Designing a minibinder against HypA

The target is HypA from Piscirickettsiaceae, a maturation factor that helps supply nickel to hydrogenases. The site runs along its C-terminal strand, taking in the neighbouring helix and nearby strands.

Target sequence: MHEYSIVQALIEQCESLAQEHRACQVSKVSVKVGQLSGVEPYLLQTAFEAFKKTSEVCRRAELDMQIQAVEVFCLGCGETNRLSEHHYVCPACQSDRVTITDGKEMFLMQLEMA

Starting binder, 64 residues: KKKILFFFLPLFPGSGGAVRRLAEKLRREYLEAAKSADDSDAYEIAQRYQKKFKEEKREILLRQ

Co-folded model of the target and the binder:
């Protein structure tokens, strides 16, 4: 499953960062999940709960997810706006000259360790 | 002994190389800026770098 592979990579990254910073335990993993990333938040959470138990470093970690709406920059008026995934025009000026500036990726944003 | 680290690390392919390089650069700068800070100062510094990442990422994407 797509989310299972992502969680395996996430846990490996968390273990590597914990080792780099000489921490024994990860307590909180904060991710930002773009609405256009193709990642299903429920499946990601379920996979995290299952796979964290195979990691001594991450077994007590909590996953914190921020769902990121699509954000665009309007070349017509210079405003930044959030959009639904079905509507790619500037809500302020109705221009279709918009560039997606957030909401396409998934990021590891924060790690709390001890 | 507790540590809080702030990242902008893409977790799968989908980010361009320039965005990934920006994220790595800003993470290193954040870690240097925050290495002597207490936890509350580290949060404030992290918020500055999160804003900086968002702004500079936008500039990269608009140049394309």
């Amino acid at each position: 499953m797509h989310e299972y592979s992502i969680v395996q990579a996430l846990i490996e990254q968390c273990e590597s960062l914990a080792q780099e910073h000489r921490a024994c335990q990860v307590s909180k993993v904060s991710v930002k999940v773009g609405q256009l990333s193709g990642v299903e938040p429920y499946l990601l959470q379920t996979a995290f709960e299952a796979f964290k138990k195979t990691s001594e470093v991450c077994r007590r970690a909590e996953l914190d997810m921020q769902i990121q709406a699509v954000e665009v920059f309007c070349l017509g008026c210079g405003e930044t706006n959030r959009l639904s995934e079905h509507h790619y025009v500037c809500p302020a000026c109705q221009s279709d000259r918009v560039t997606i500036t957030d909401g396409k990726e998934m990021f590891l944003m924060q790690l709390e360790m001890a | 002994k507790k540590k809080i680290l702030f990242f902008f690390l893409p977790l799968f392919p989908g980010s361009g190389g320039a965005v990934r390089r920006l994220a790595e650069k800003l993470r290193r700068e954040y870690l240097e800026a925050a290495k002597s800070a207490d936890d509350s100062d580290a949060y404030e510094i992290a918020q500055r770098y999160q804003k900086k990442f968002k702004e500079e990422k936008r500039e990269i994407l608009l140049r394309q």

The binder's N-terminal strands pair with the target's backbone between M106 and M113, while its second helix lies against target residues E71, F73 and T99 to F107. All structures and outcomes here are computed, with no experiment behind them. Substitutions are always in the binder, and each candidate is built from, and compared with, the best design so far.

True or false: L5Y/F12Y/A46R strengthens predicted binding. True, and all three are kept. Y5 preserves leucine's contacts with the target's H21 and M113 and its backbone bond to L111. Y12 still touches the target's I6 and V39, and now reaches H2 and bonds to the M106 backbone. Helix residue R46 has no steady partner. Tyrosine may suit these partly polar surroundings, but no single substitution can take the credit.

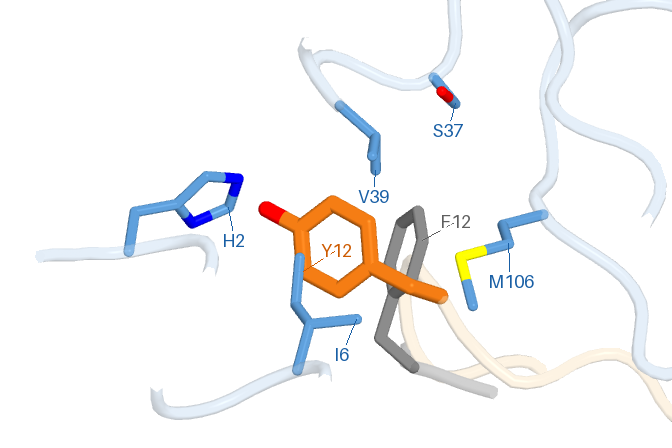
F12Y beside target residues H2, I6, V39 and M106, with the old side chain gray, the new one orange and the target blue. Dashes in these pictures mark polar contacts in a single prediction; the text follows the consensus of the predictions, so the two can differ.

Does L9I/P10L/G14K improve the modelled fit at the interface? Yes, predicted binding improves, and the set is carried forward. In the second strand, I9 adds the target's L17 to its contacts with Q13 and L108, and L10 touches E105 as well as F107. Loop residue K14 makes no lasting contact. Replacing proline frees a backbone NH and isoleucine favors strands, so a more regular strand is one possible explanation.

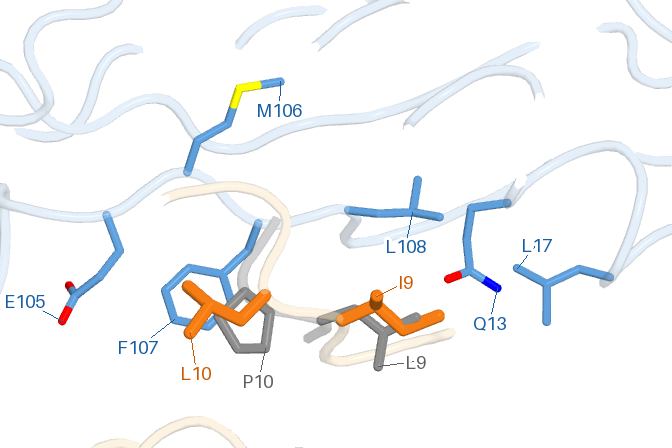
L9I and P10L with target residues Q13, L17, E105, F107 and L108.

Weaker or stronger in the prediction: the binder with L62G? Weaker, so leucine stays. Near the end of the second helix, L62 rests against the target's F73 and T99, which glycine only grazes. The likely costs are lost hydrophobic contact and a floppier helix.

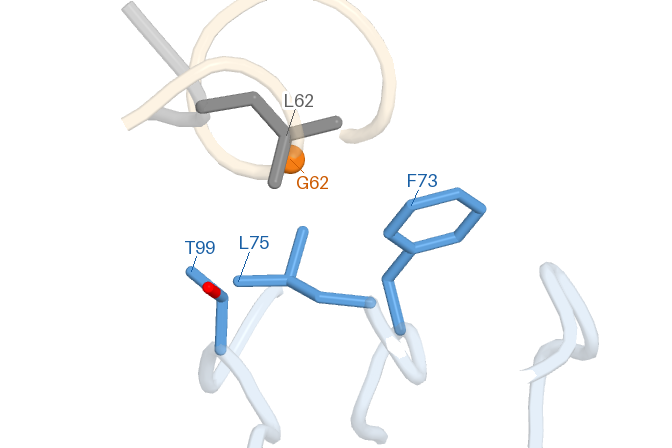
L62G with target residues F73, L75 and T99.

How does K3Y/K57H/R58I stack up on predicted binding? Far behind the best design so far. Y3 keeps the backbone bond to the target's M113. In the helix, however, K57 had salt bridges to the target's D102 and E105 and a hydrogen bond to the T101 backbone, while R58 lay against F73 and T101 and bonded to T80. H57 and I58 merely brush T101, suggesting that this acidic region needs long, positive side chains.

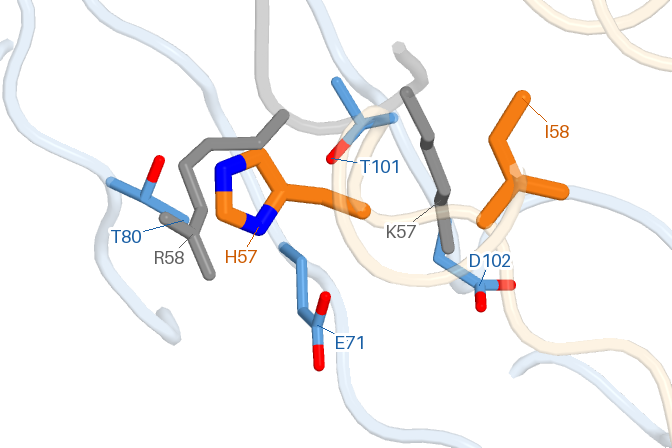
K57H and R58I with target residues E71, T80, T101 and D102, the old binder overlaid on the new pose.

True or false: F53Y would boost the binder's predicted affinity. True, and it is kept. This helix residue retains its ring contact with the target's F107, and its new hydroxyl bonds to E105, a plausible source of the gain. R46 also bonds to the target's M109 backbone, although K57 loses its bridge to D102. In this model the binder's N-terminal stretch slips by one residue, so I4 occupies the former place of Y5.

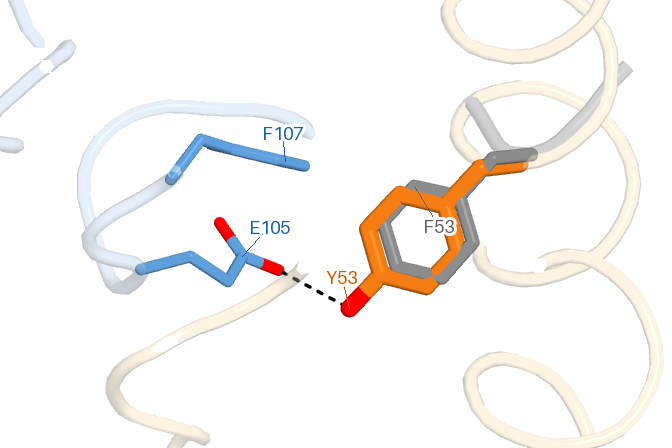
F53Y with target residues E105 and F107, the old binder overlaid on the new pose.

Is predicted binding worse or better with K3E/L10F/Q50S? Much worse. After the slip, the binder's L10 sits among the target's L10, M106, F107 and L108, with a backbone bond to M106; F10 touches only E105. In the helix, the shorter S50 loses glutamine's contacts with F107 and M109. E3 places a negative charge by the target's E112 and hardly engages it. Any of these could contribute.

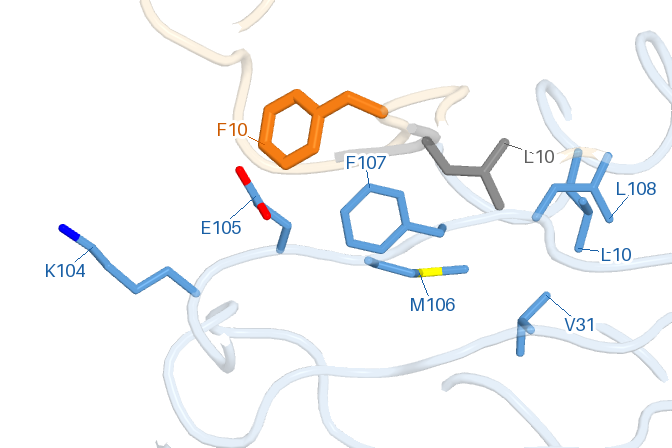
L10F with target residues L10, E105, M106, F107 and L108.

True or false: F7W/R46K/L62F strengthens modelled binding. False; it gets much weaker. Loop residue F7 leans on the target's F107, whereas the bulkier W7 only skims L108. K46 loses arginine's hydrogen bond to the M109 backbone. F62 adds the target's F73 and T99 to its L75 contact, apparently without making up for the losses.

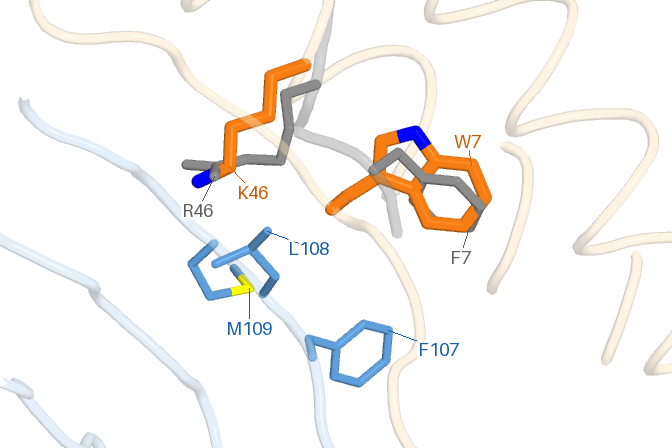
F7W and R46K with target residues F107, L108 and M109.

Does R58K improve the modelled fit? No, predicted binding worsens sharply. Lysine retains the charge and the contact with the target's F73, but loses T101. The hydrogen bonds from R46 to the target's M109 and from Y53 to E105 also vanish, though K57 regains D102. So large a drop may reflect this wider rearrangement more than lysine itself.

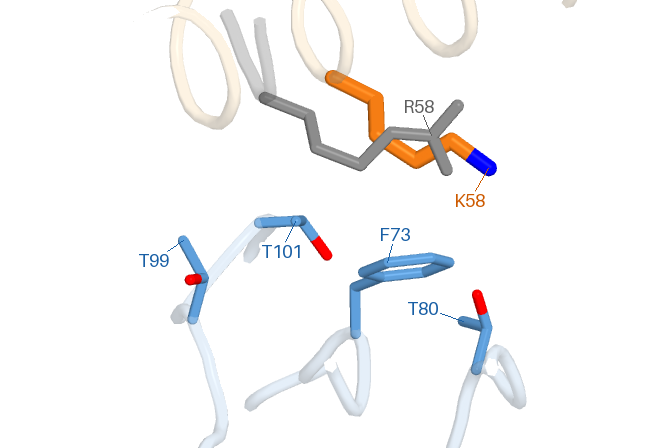
R58K with target residues F73, T80, T99 and T101.

Weaker or stronger in the prediction: the binder with I4T? Weaker. In the slipped strand, I4 touches the target's H21 and M113 and bonds to the L111 backbone. The smaller, more polar T4 lies beside Q110 instead. This suggests the strand slides back, with no compensating benefit in this design.

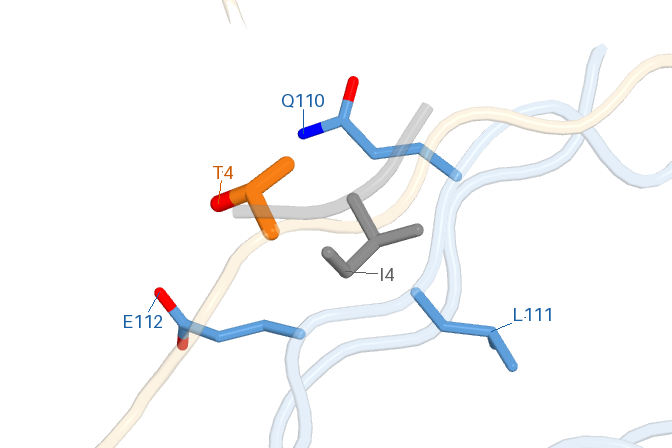
I4T with target residues Q110, L111 and E112, the old binder overlaid on the new pose.

Where does Y5I stand on predicted binding? Far behind. Y5 lies by the target's Q110, while I5 takes up the place at H21 and M113, with the backbone bond to L111. That looks reasonable for a hydrophobic residue, but R46 and Y53 both lose their hydrogen bonds to the target. The damage may therefore lie away from the substitution.

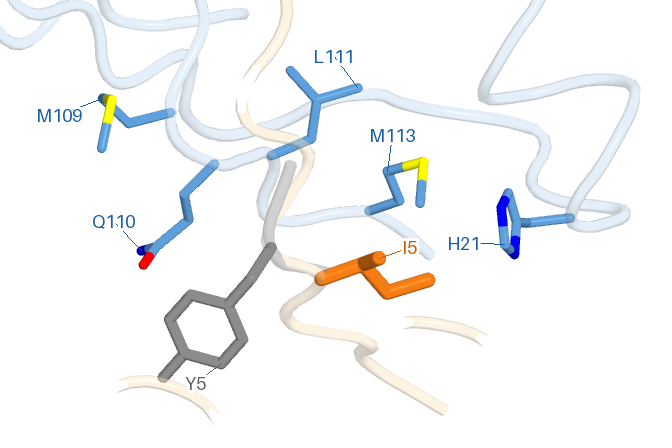
Y5I with target residues H21, Q110, L111 and M113.

True or false: K1V/F7W/L10W would raise predicted affinity. False; it falls steeply. Position 1 is marginal with either residue. W7 leaves the target's F107 for a broad patch including L17, H21 and L111, and bonds to the M109 backbone. W10 touches E105 and F107, giving up leucine's hydrophobic cluster and M106 backbone bond, and R46 loses M109. The large rings may fit poorly despite their reach.

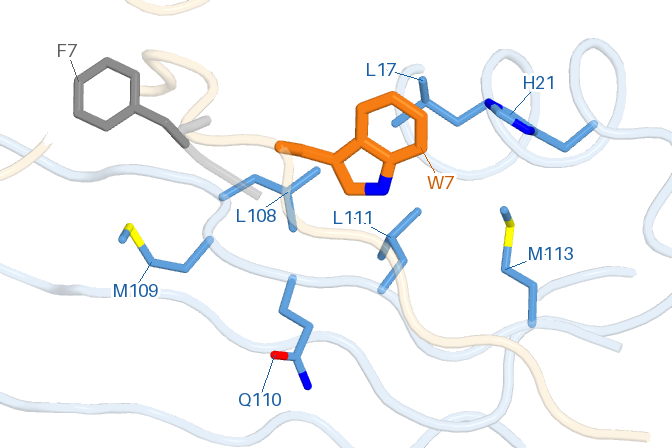
F7W with target residues L17, H21, M109, L111 and M113, the old binder overlaid on the new pose.

Is modelled binding worse or better with I4T/F6Y/R58K? Better, and all three are kept. The strand returns to its original alignment: T4 leaves the target's H21 and M113 to Y5, Y6 leaves L17 and L111 to F7, and both new residues flank Q110. K58 holds arginine's contacts with F73 and T101. Since I4T and R58K each lowered predicted binding alone, context matters. Perhaps two hydroxyl-bearing residues together favor the polar face of the strand, but F6Y is not tested alone.

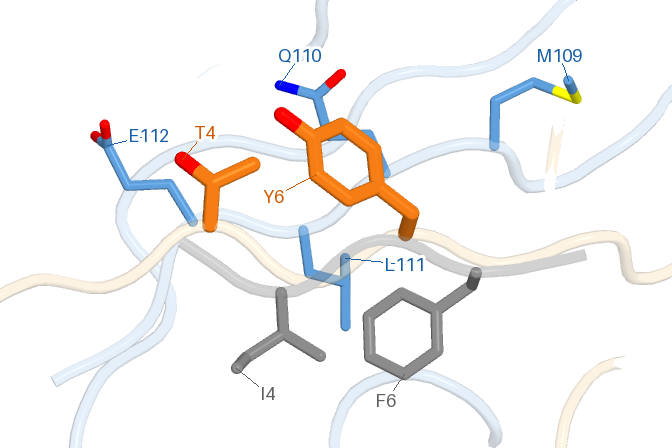
F6Y and I4T with target residues M109, Q110, L111 and E112, the old binder overlaid on the new pose.

True or false: F8V strengthens predicted binding. False; it weakens greatly. F8, in the loop between the binder's strands, rests on the target's F107, while valine scarcely reaches F107 or L108. Neighbouring residues gain contacts, but these apparently cannot replace the meeting of two aromatic rings.

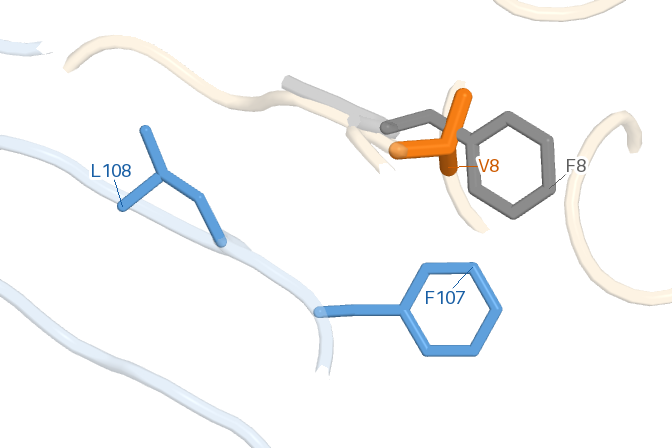
F8V with target residues F107 and L108.

Does T4I/Y5L/K58R improve the modelled fit? No, predicted binding worsens with these starting residues restored. I4 adds the target's E112 to Q110, and L5 has the same partners as tyrosine. R58 keeps the target's F73 but loses T101, L62 loses F73, and K54 comes near the like-charged K32 of the target. These modest shifts do not single out a cause.

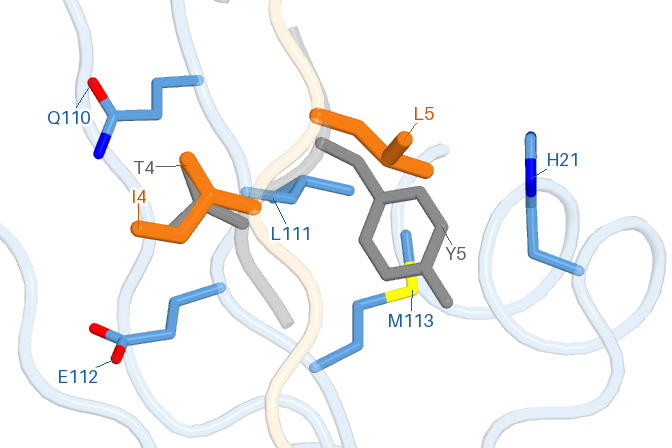
Y5L and T4I with target residues H21, Q110, L111, E112 and M113.

Weaker or stronger in the prediction: the binder with K2R/Y5H/F7R? Far weaker, and the model finds no reliable placement, so new contacts cannot be read. Beforehand, K2 touches the target's E112, Y5 covers H21 and M113, and F7 lies against L17, H21, Q110 and L111. A charged arginine on that largely hydrophobic patch is a plausible problem, though unproven.

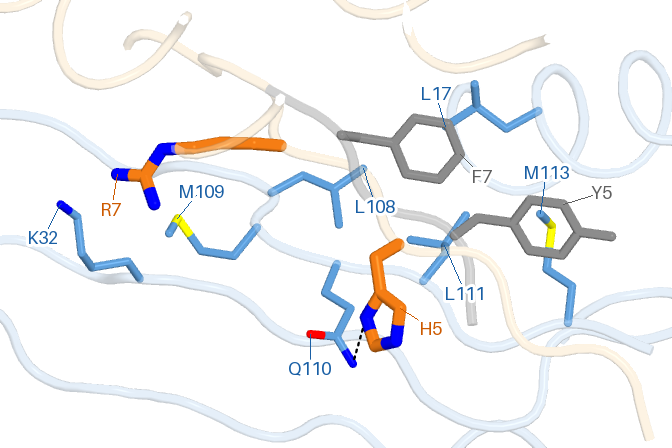
F7R and Y5H with target residues L17, M109, Q110, L111 and M113.

How does L11I/Y12Q/Y53L compare on predicted binding? It trails badly. I11 keeps the backbone bond to the target's M106 and trades F107 for the target's L10. Q12 loses tyrosine's contacts with H2, I6 and V39, along with its own bond to M106. L53 still touches F107 but has no hydroxyl for E105. Removing the two tyrosines probably matters most.

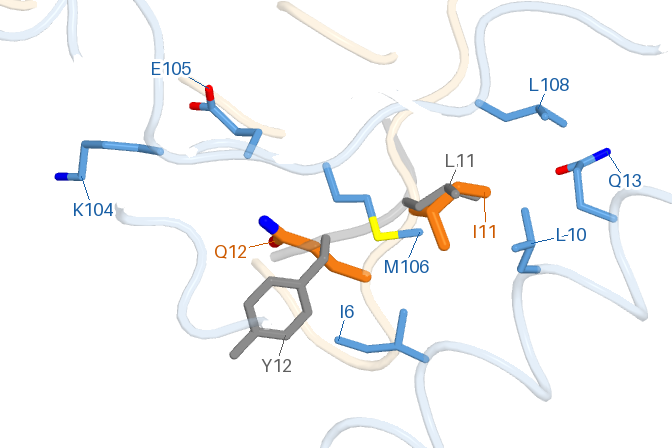
L11I and Y12Q with target residues I6, L10, K104, E105, M106 and L108.

The best design overall carries I4T/L5Y/F6Y/L9I/P10L/F12Y/G14K/A46R/F53Y/R58K. Its predicted binding is far better than the starting binder's, and its interface is modelled with confidence.

Final sequence: KKKTYYFFILLYPKSGGAVRRLAEKLRREYLEAAKSADDSDAYEIRQRYQKKYKEEKKEILLRQ

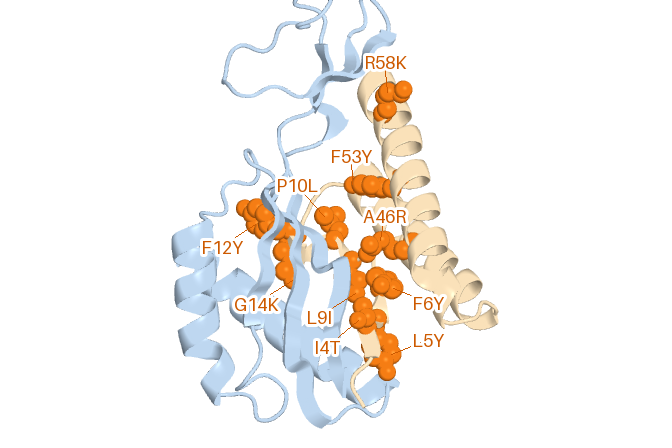
The final complex, with the target pale blue, the binder pale orange and side chains that differ from the start as orange spheres.

Against this target, the predictions favor backbone pairing along M106 to M113, supported by hydrophobic side chains. They favor binder Y5 and F7 by the target's H21, L17 and L111, aliphatic residues at 9 to 11 around F107 and L108, and Y12 by I6 and V39. T4 and Y6 suit the target's Q110 as part of a combination. The clearest single-substitution evidence supports F8 against the target's F107, Y53 bridging F107 and E105, and L62 near F73.

The predictions also favor R46 at the target's M109 backbone and positive residues at 54 and 57 facing E71, D102 and E105, while lysine or arginine at 58 depends on context. They disfavor shrinking positions 8 or 62, isoleucine at 5, and combinations that put tryptophan or arginine at 7, place a ring at 10, or strip away the helix's positive charges.